# Antibody Fv substitutions against a DUF4351 domain-containing protein

The target was a DUF4351 domain-containing protein from Synechococcus elongatus.

Target sequence: MPYITSIERISREEGRQEGRAEGFQQGEVAVVLRLLNRRLGQLSPAQTAQIQGLALEQVEELSESLLDFESIADLENWFSRQ

Starting Fv, with heavy (HC) and light (LC) chains each numbered sequentially: VH: QVQLVQSGAEVVKPGASVKVSCKASGYTITSHFMHWVRQAPGQGLEWIGSIHIGYDLTNYAQKFQGRATLTVDTSISTAYMELSRLRSDDTAVYYCTRDPSPIPGGLGVWGKGTTVTVSS VL: DIVMTQTPLSLSVTPGQPASISCKSSQSLVESGGGSFLSWYLQKPGQSPQSLIYKASNRASGVPDRFSGSGSGTDFTLKISRVEAEDVGVYYCGQNLQWPLTFGSGTKVEIK

Backbone model:
């Protein structure tokens, strides 16, 4: 029967922290994409991919900025400043 | 391991409908686009449409608008493509394919294809 | 719609020799955040397509380094530095910048 060493346990803890951060980012991306598609119409596949790849801090900033977006051009301008 | 398992071959008559299934495993079906692409005998690839059920997005090629319907049943991790009012030039192999992970940027994981033959 | 033009439509290659396939798009595939949204696929005989290259130059997982993609904007190239027997099949380029997704007509690669 295998057992977990101290090194394996530490590695599992680091993996869990990374998974939680990815989970928060993924959850916020889903909300942002739903909101953007509702406000601006369906985004392009490239724009969807770009948003999926944003760091958590960028997704949070985008979630606030999108409240003022009126068109796809506003999203494009936002990306150009990142 | 990510897998896309498609339903078996179909022989149908002109005017009928067909519904092809694509069961996803090894990932969460709500997290990626599912694309549908067909290939007529001896021909190239033709995009039918895409669905991202997690973002509530569905897009169709104009040629298929009104005839194709893409859905996902998340409870069984299965995507469906239904094509109505079939005609002989709809004979093709139909593929489901998922975005590459982790960043979408194309067609990454492919099903084996479902042959649909429209014959009178 | 973005039109994708592949050349040549077919080529025969001596094993161990290089091969080069061109793909041109009717408009730029560059998105404002950078990168070109161009992918390459290989369909081996009797198989479904498989991803080779995404975003013009990134090899998909498990793809040998003898495959390389290059280009930006509208002009793209797939190179195979030394063609092997297992590389036989039809190569497609496709754009995923915007809906609808569109593909080139394919390039059949054979061993002579």
């Amino acid at each position: 029967m295998p057992y977990i060493t101290s090194i394996e346990r530490i590695s599992r803890e680091e993996g869990r922290q990374e998974g939680r951060a990815e989970g928060f980012q993924q959850g916020e991306v889903a909300v942002v994409l739903r909101l953007l598609n509702r406000r601006l119409g369906q985004l392009s596949p490239a724009q969807t991919a770009q948003i999926q790849g944003l760091a958590l801090e960028q997704v949070e900033e985008l979630s606030e900025s999108l409240l003022d977006f009126e068109s796809i051009a506003d999203l494009e301008n936002w990306f150009s400043r990142q | 391991q990510v897998q896309l398992v498609q339903s078996g071959a179909e022989v149908v008559k002109p005017g009928a409908s067909v519904k092809v299934s694509c069961k996803a495993s090894g990932y969460t079906i709500t997290s990626h686009f599912m694309h549908w692409v067909r290939q007529a005998p001896g021909q190239g690839l033709e995009w039918i449409g895409s669905i991202h059920i997690g973002y509530d997005l569905t897009n169709y090629a104009q040629k298929f608008q009104g005839r194709a319907t893409l859905t996902v049943d998340t409870s069984i991790s299965t995507a469906y493509m239904e094509l109505s009012r079939l005609r002989s030039d709809d004979t093709a192999v139909y593929y489901c394919t998922r975005d590459p992970s982790p960043i979408p940027g194309g067609l990454g994981v492919w099903g084996k294809g479902t042959t649909v033959t429209v014959s009178s | 719609d973005i039109v994708m033009t592949q050349t040549p439509l077919s080529l025969s290659v001596t094993p161990g020799q290089p091969a080069s396939i061109s793909c041109k798009s009717s408009q730029s595939l560059v998105e404002s955040g950078g990168g070109s949204f161009l992918s390459w696929y290989l369909q081996k005989p009797g198989q479904s397509p498989q991803s080779l290259i995404y975003k013009a130059s990134n090899r998909a997982s498990g793809v040998p380094d003898r495959f390389s993609g290059s280009g930006s904007g509208t002009d793209f190239t797939l190179k195979i530095s030394r063609v092997e027997a297992e590389d036989v099949g039809v190569y497609y380029c496709g754009q995923n910048l915007q809906w609808p997704l569109t593909f080139g007509s394919g390039t059949k690669v054979e061993i002579k």

All structures and outcomes described here came from computational prediction rather than measurement.

## 1. Candidate LC L97Y

Relative to the starting design, LC L97Y was predicted to strengthen the interaction. This CDR-L3 position kept its backbone hydrogen bond with target A46, while the tyrosine added packing against that residue and LC F37 reached target A49. Fuller coverage of these small alanines probably explained the gain, and the candidate became the running best.

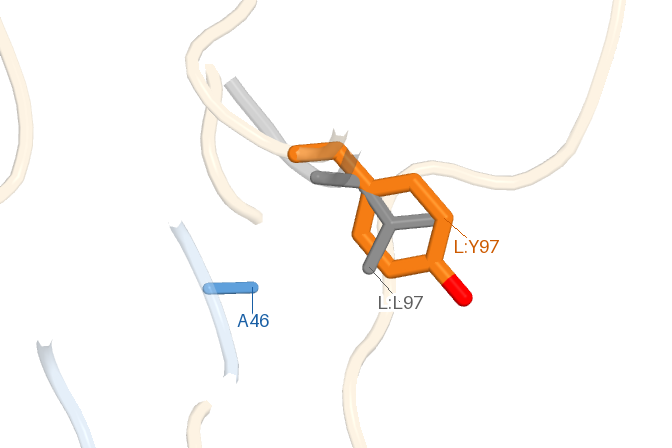
LC L97Y beside target A46, with the old side chain gray, the new one orange and target residues blue. Dashes in these pictures mark polar contacts in a single prediction; the text counts only contacts that most of the models share.

## 2. Candidate LC F37V

Introduced into CDR-L1, LC F37V was a large predicted setback for binding. The phenylalanine had covered target A46 and A49, whereas valine, apparently too short, made no lasting contact. LC E31 also lost its contact with A46.

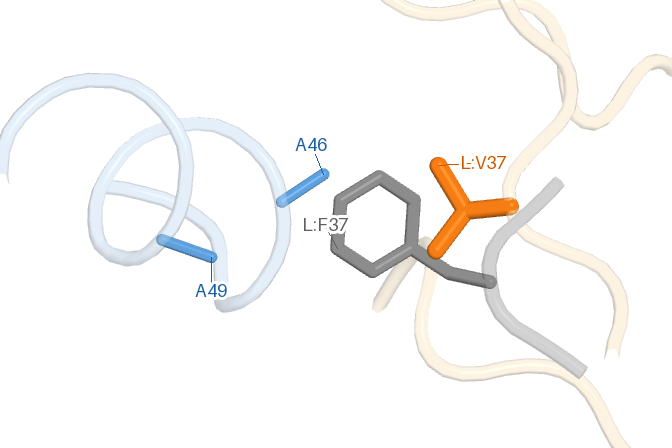
LC F37V with target A46 and A49.

## 3. Candidate LC F37N

Judged against the running best, LC F37N diminished predicted binding. Asparagine only grazed target A46, LC E31 again left that residue, and HC G54 lost its backbone hydrogen bond to target R34. A small polar group seemed a poor partner for the alanine methyls.

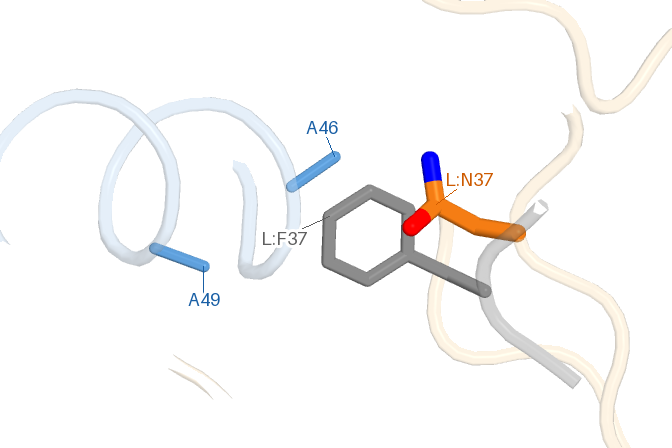
LC F37N with target A46 and A49.

## 4. Candidate HC F33V

CDR-H1 was changed by HC F33V, with no net effect on predicted binding. A marginal contact with target T48 gave way to an equally faint one with Q52. Changes elsewhere may have balanced out: HC Y55, for example, left target Q52 but gained R34. The substitution was not kept.

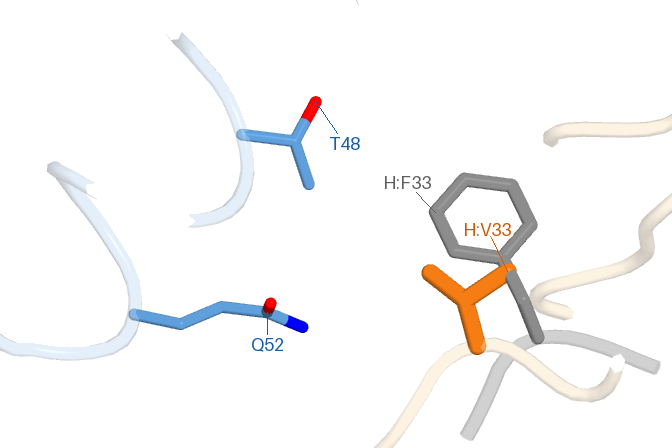
HC F33V with target T48 and Q52.

## 5. Candidate HC G54E, LC W99L

The HC G54E, LC W99L mutant looked like a large step backward in predicted binding, and could not be placed reliably on the target. In CDR-H2, G54 had hydrogen-bonded through its backbone to target R34. In CDR-L3, W99 had rested against target P45 and hydrogen-bonded to the L43 backbone, which a leucine side chain cannot do. Either substitution could have been responsible.

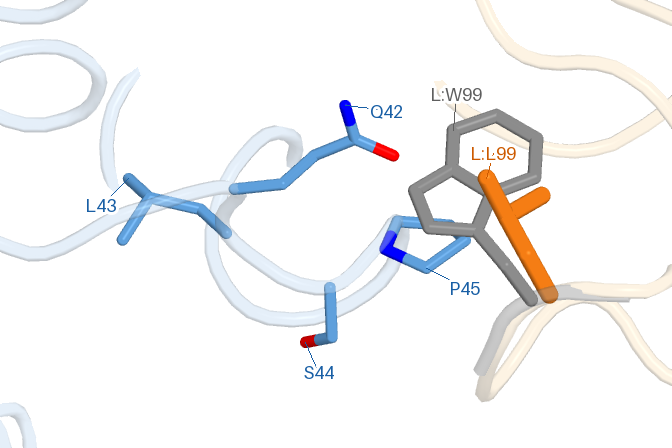
LC W99L overlaid on the earlier design's pose, with target Q42, L43, S44 and P45.

## 6. Candidate HC N59S, LC W99K

Relative to the running best, HC N59S with LC W99K made the predicted interaction far weaker, leaving no dependable model of the complex. N59, in CDR-H2, had contacted and hydrogen-bonded to target Q42. Serine may have been too short for this, and lysine lacked a flat ring to cover target P45, but their effects were not separated.

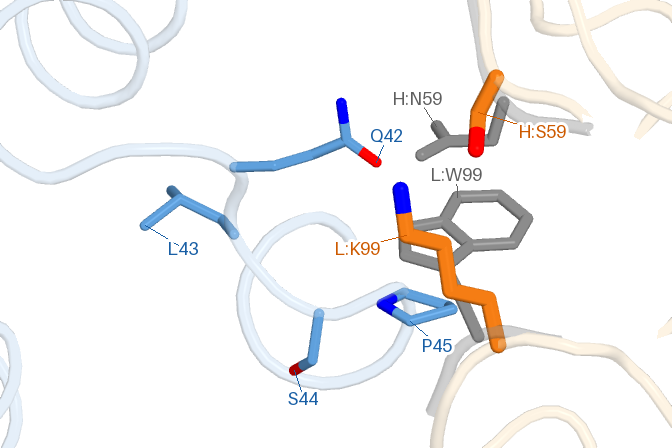
LC W99K and HC N59S overlaid on the earlier design's pose, with target Q42, L43, S44 and P45.

## 7. Candidate HC Y55V, LC G34N

Introduced together, HC Y55V and LC G34N were neutral for predicted binding and were not retained. In CDR-H2, valine kept the tyrosine's contacts with target A30 and L33 and added R34, but gave up T48 and Q52. New interactions possibly compensated: LC N34 in CDR-L1 reached target Q50, and the HC S31 backbone hydrogen-bonded to Q52.

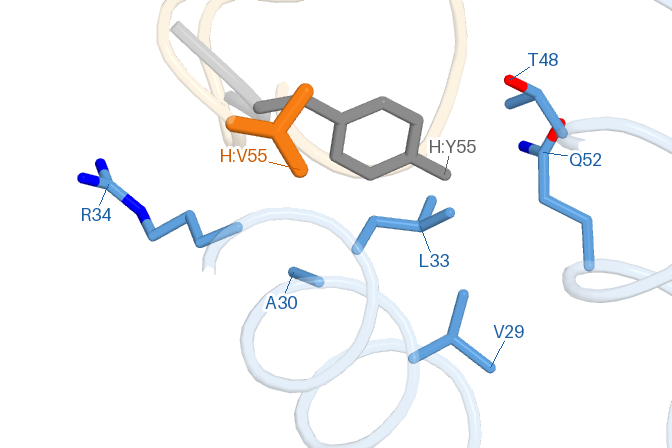
HC Y55V with target V29, A30, L33, R34, T48 and Q52.

## 8. Candidate LC E31D, LC N96Q

Judged against the running best, LC E31D with LC N96Q conferred no clear change in predicted binding. In CDR-L1, E31 had lain against target A46 and Q50, while the shorter aspartate only brushed A46. In CDR-L3, Q96 stayed as marginal to target P45 and A46 as the asparagine. HC I103 gained target Q52, perhaps offsetting the loss. Neither substitution was kept.

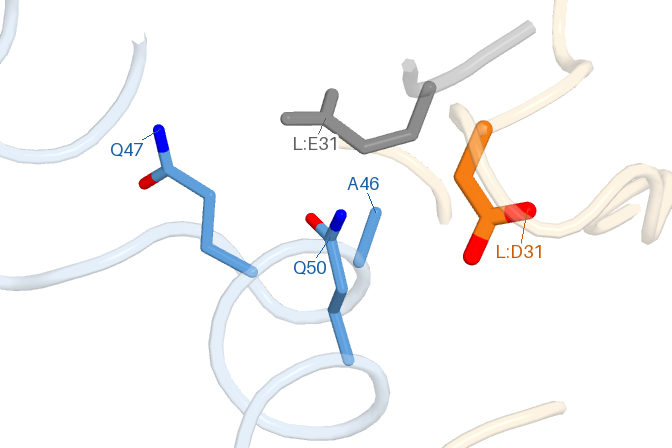
LC E31D with target A46, Q47 and Q50.

## 9. Candidate HC P104D

CDR-H3 was changed by HC P104D, and severe impairment of predicted binding followed. The proline had sat against target Q52, but the variant had no trustworthy bound arrangement. Aspartate may have loosened the loop or placed a charge where a nonpolar ring was better suited.

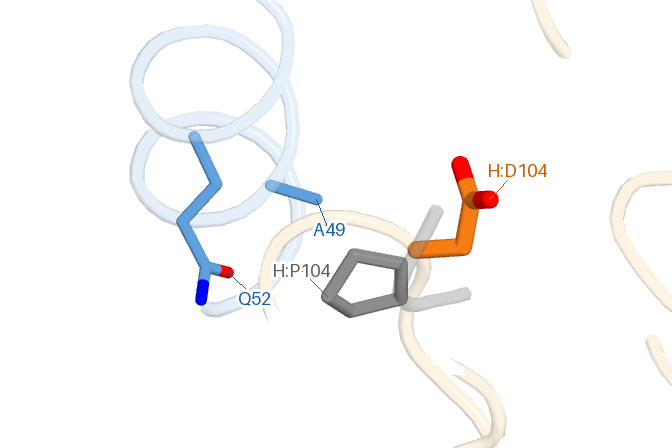
HC P104D overlaid on the earlier design's pose, with target A49 and Q52.

## 10. Candidate LC N96W

The LC N96W mutant looked equivalent to the running best in predicted binding and was set aside. Despite its bulk, tryptophan only skimmed target P45, A46 and A49, while LC F37 lost A49. The position appeared to tolerate a large side chain without profiting from it.

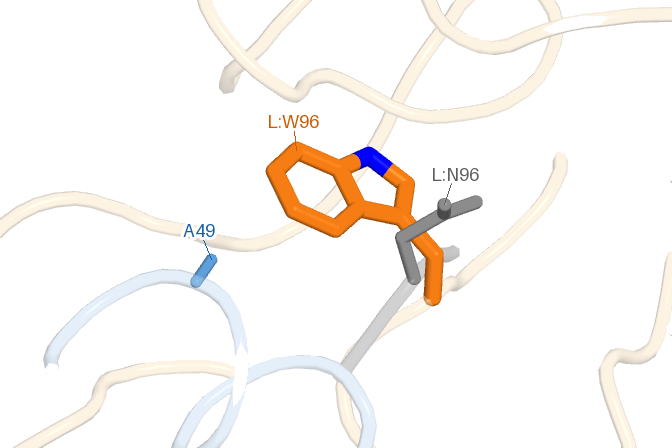
LC N96W with target A49.

## 11. Candidate LC F37L, LC W99Y

Relative to the running best, LC F37L with LC W99Y made the predicted interaction much weaker. Leucine retained target A46 but not A49, and tyrosine retained P45 but not the hydrogen bond to the L43 backbone. LC E31 also lost target A46 and Q50, and HC G54 lost its bond to R34. The pairing left the cause unresolved.

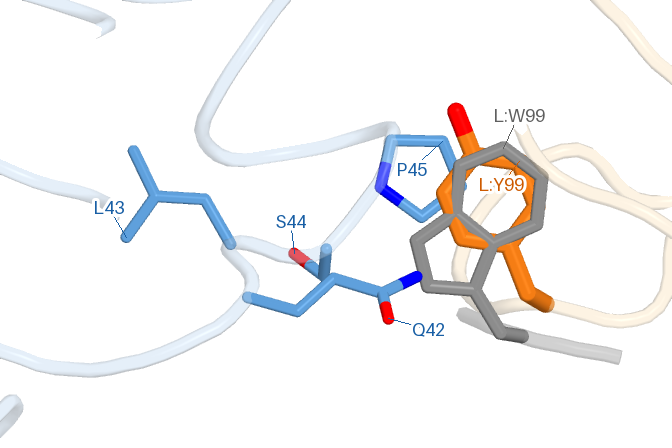
LC W99Y with target Q42, L43, S44 and P45.

## 12. Candidate HC I53Y, LC W99R

Introduced together, HC I53Y and LC W99R were a major predicted setback for binding, with no reliable complex obtained. I53, in CDR-H2, had only grazed target R34. Arginine can donate hydrogen bonds but probably could not reproduce the indole's fit against target P45, although crowding by the new tyrosine was also possible.

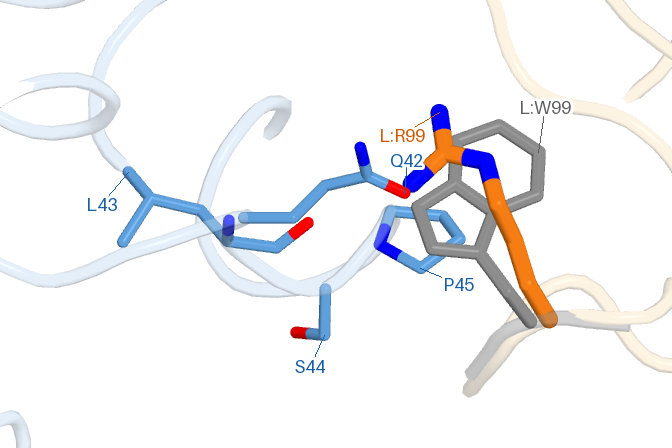
LC W99R overlaid on the earlier design's pose, with target Q42, L43, S44 and P45.

## 13. Candidate LC E31Q

Judged against the running best, LC E31Q improved predicted binding. Glutamate had simply lain against target A46 and Q50. Glutamine contacted A46 and Q47 and hydrogen-bonded to Q50 and E76. The amide likely helped by keeping the same reach while adding a donor and removing a negative charge near E76. This candidate became the running best.

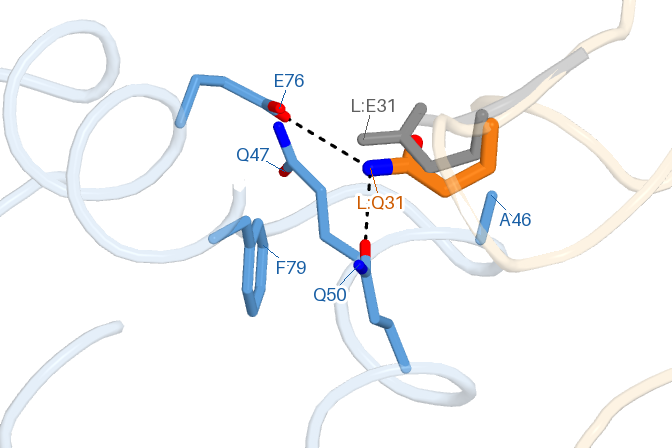
LC E31Q with target A46, Q47, Q50, E76 and F79.

## 14. Candidate LC N96M, LC W99L

CDR-L3 was changed by LC N96M and LC W99L, and predicted binding was greatly impaired, with no credible placement on the target. Position 96 had been peripheral and had accepted glutamine and tryptophan. Losing W99's interactions with target L43 and P45 was therefore the likelier cause.

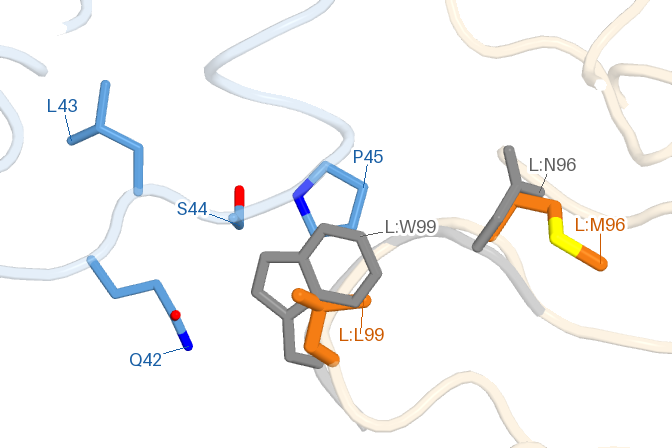
LC W99L and LC N96M overlaid on the earlier design's pose, with target Q42, L43, S44 and P45.

## 15. Candidate LC G34V, LC F37L

The LC G34V, LC F37L mutant looked like an improvement in predicted binding and became the running best. Leucine held target A46 but released A49, while valine reached A49 and Q50 where glycine had made no lasting contact. The pair thus seemed to share the phenylalanine's former role, though neither was tested alone.

In CDR-H2, HC I53 and Y55 gained backbone hydrogen bonds to target R34 and N37, respectively, and HC D56 met R34. HC Y55 lost target V29, and LC Q31 lost Q47 and E76. The success of L37 here also pointed toward W99Y as the liability in candidate 11.

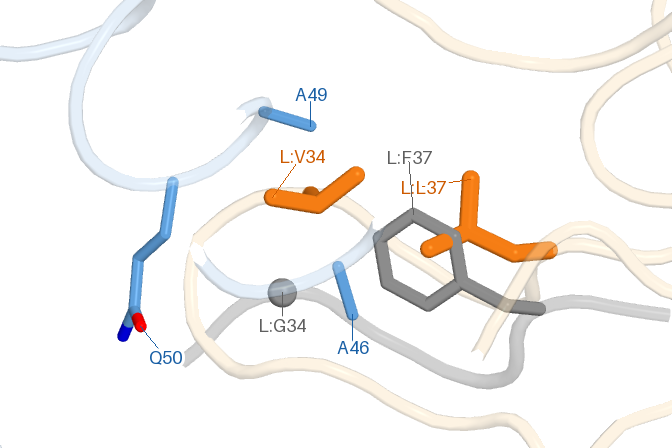
LC F37L and LC G34V with target A46, A49 and Q50.

## 16. Candidate LC N96D

Relative to the running best, LC N96D made the predicted interaction far weaker. Aspartate grazed target P45 and A46 just as asparagine had, so local contacts did not explain the result. The newly gained CDR-H2 interactions with target R34 and N37 disappeared, suggesting that the charge may have disturbed the wider binding site.

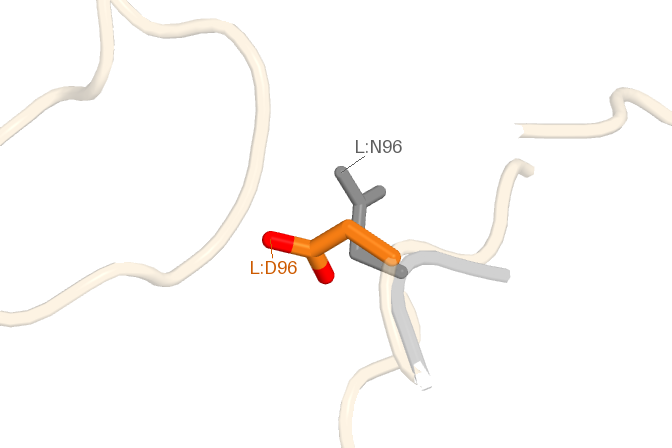
LC N96D, with no target residue near enough to be drawn.

## 17. Candidate HC G54I, HC Y55L

Introduced together, HC G54I and HC Y55L were neutral for predicted binding and were not kept. I54 preserved the backbone hydrogen bond to target R34. L55 retained target A30 and L33 but lost N37, T48 and Q52, while HC F33 lost T48 and HC I53 its bond to R34. As with Y55V, the nonpolar contact with A30 and L33 may have been sufficient.

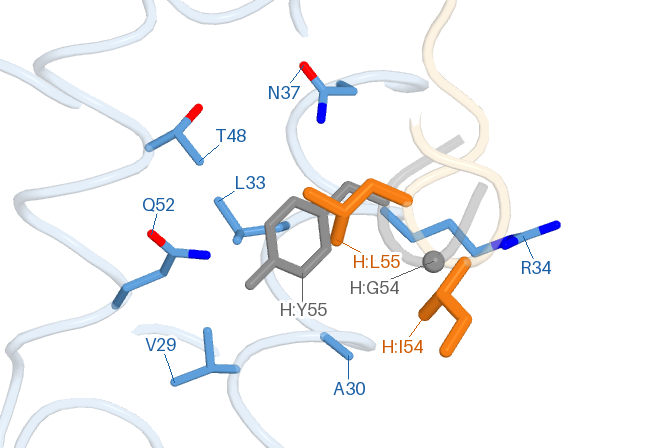
HC Y55L and HC G54I with target V29, A30, L33, R34, N37, T48 and Q52.

## Final design and target preferences

The best design was candidate 15, carrying LC E31Q, G34V, F37L and L97Y. Its interface was modelled with confidence, and it was predicted to bind far better than the starting Fv.

Final sequence: VH: QVQLVQSGAEVVKPGASVKVSCKASGYTITSHFMHWVRQAPGQGLEWIGSIHIGYDLTNYAQKFQGRATLTVDTSISTAYMELSRLRSDDTAVYYCTRDPSPIPGGLGVWGKGTTVTVSS VL: DIVMTQTPLSLSVTPGQPASISCKSSQSLVQSGVGSLLSWYLQKPGQSPQSLIYKASNRASGVPDRFSGSGSGTDFTLKISRVEAEDVGVYYCGQNYQWPLTFGSGTKVEIK

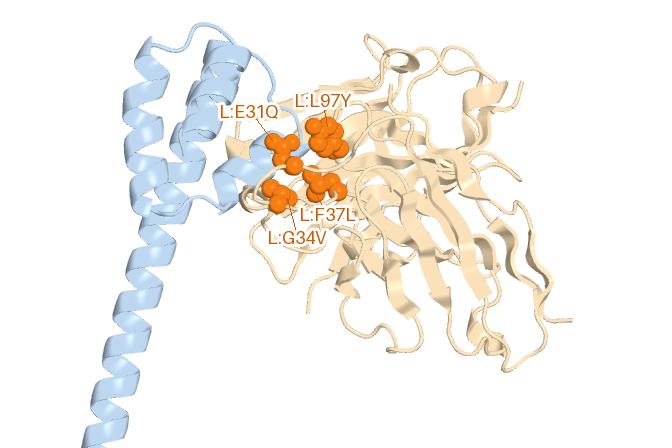
The final complex, with the target pale blue, the binder pale orange and side chains differing from the start as orange spheres.

The predictions favored nonpolar coverage of the target helix bearing A46 and A49, supplied by tyrosine at LC 97, leucine at LC 37 paired with valine at LC 34, and proline at HC 104. Beside target Q50, they preferred glutamine to glutamate at LC 31. At target L43 and P45, they favored tryptophan at LC 99, which combined a broad ring with a hydrogen-bond donor. Every replacement there fared much worse, although each accompanied another substitution.

On the HC side, the favored design bound target R34 and N37 through CDR-H2 backbone hydrogen bonds, and Q42 through HC N59 and the T58 backbone. A hydrophobic side chain at HC 55 covered target A30 and L33, and apparently did not need to be aromatic. The predictions disfavored replacing LC W99, shortening LC 37 to valine or asparagine, and placing aspartate at LC 96 or HC 104.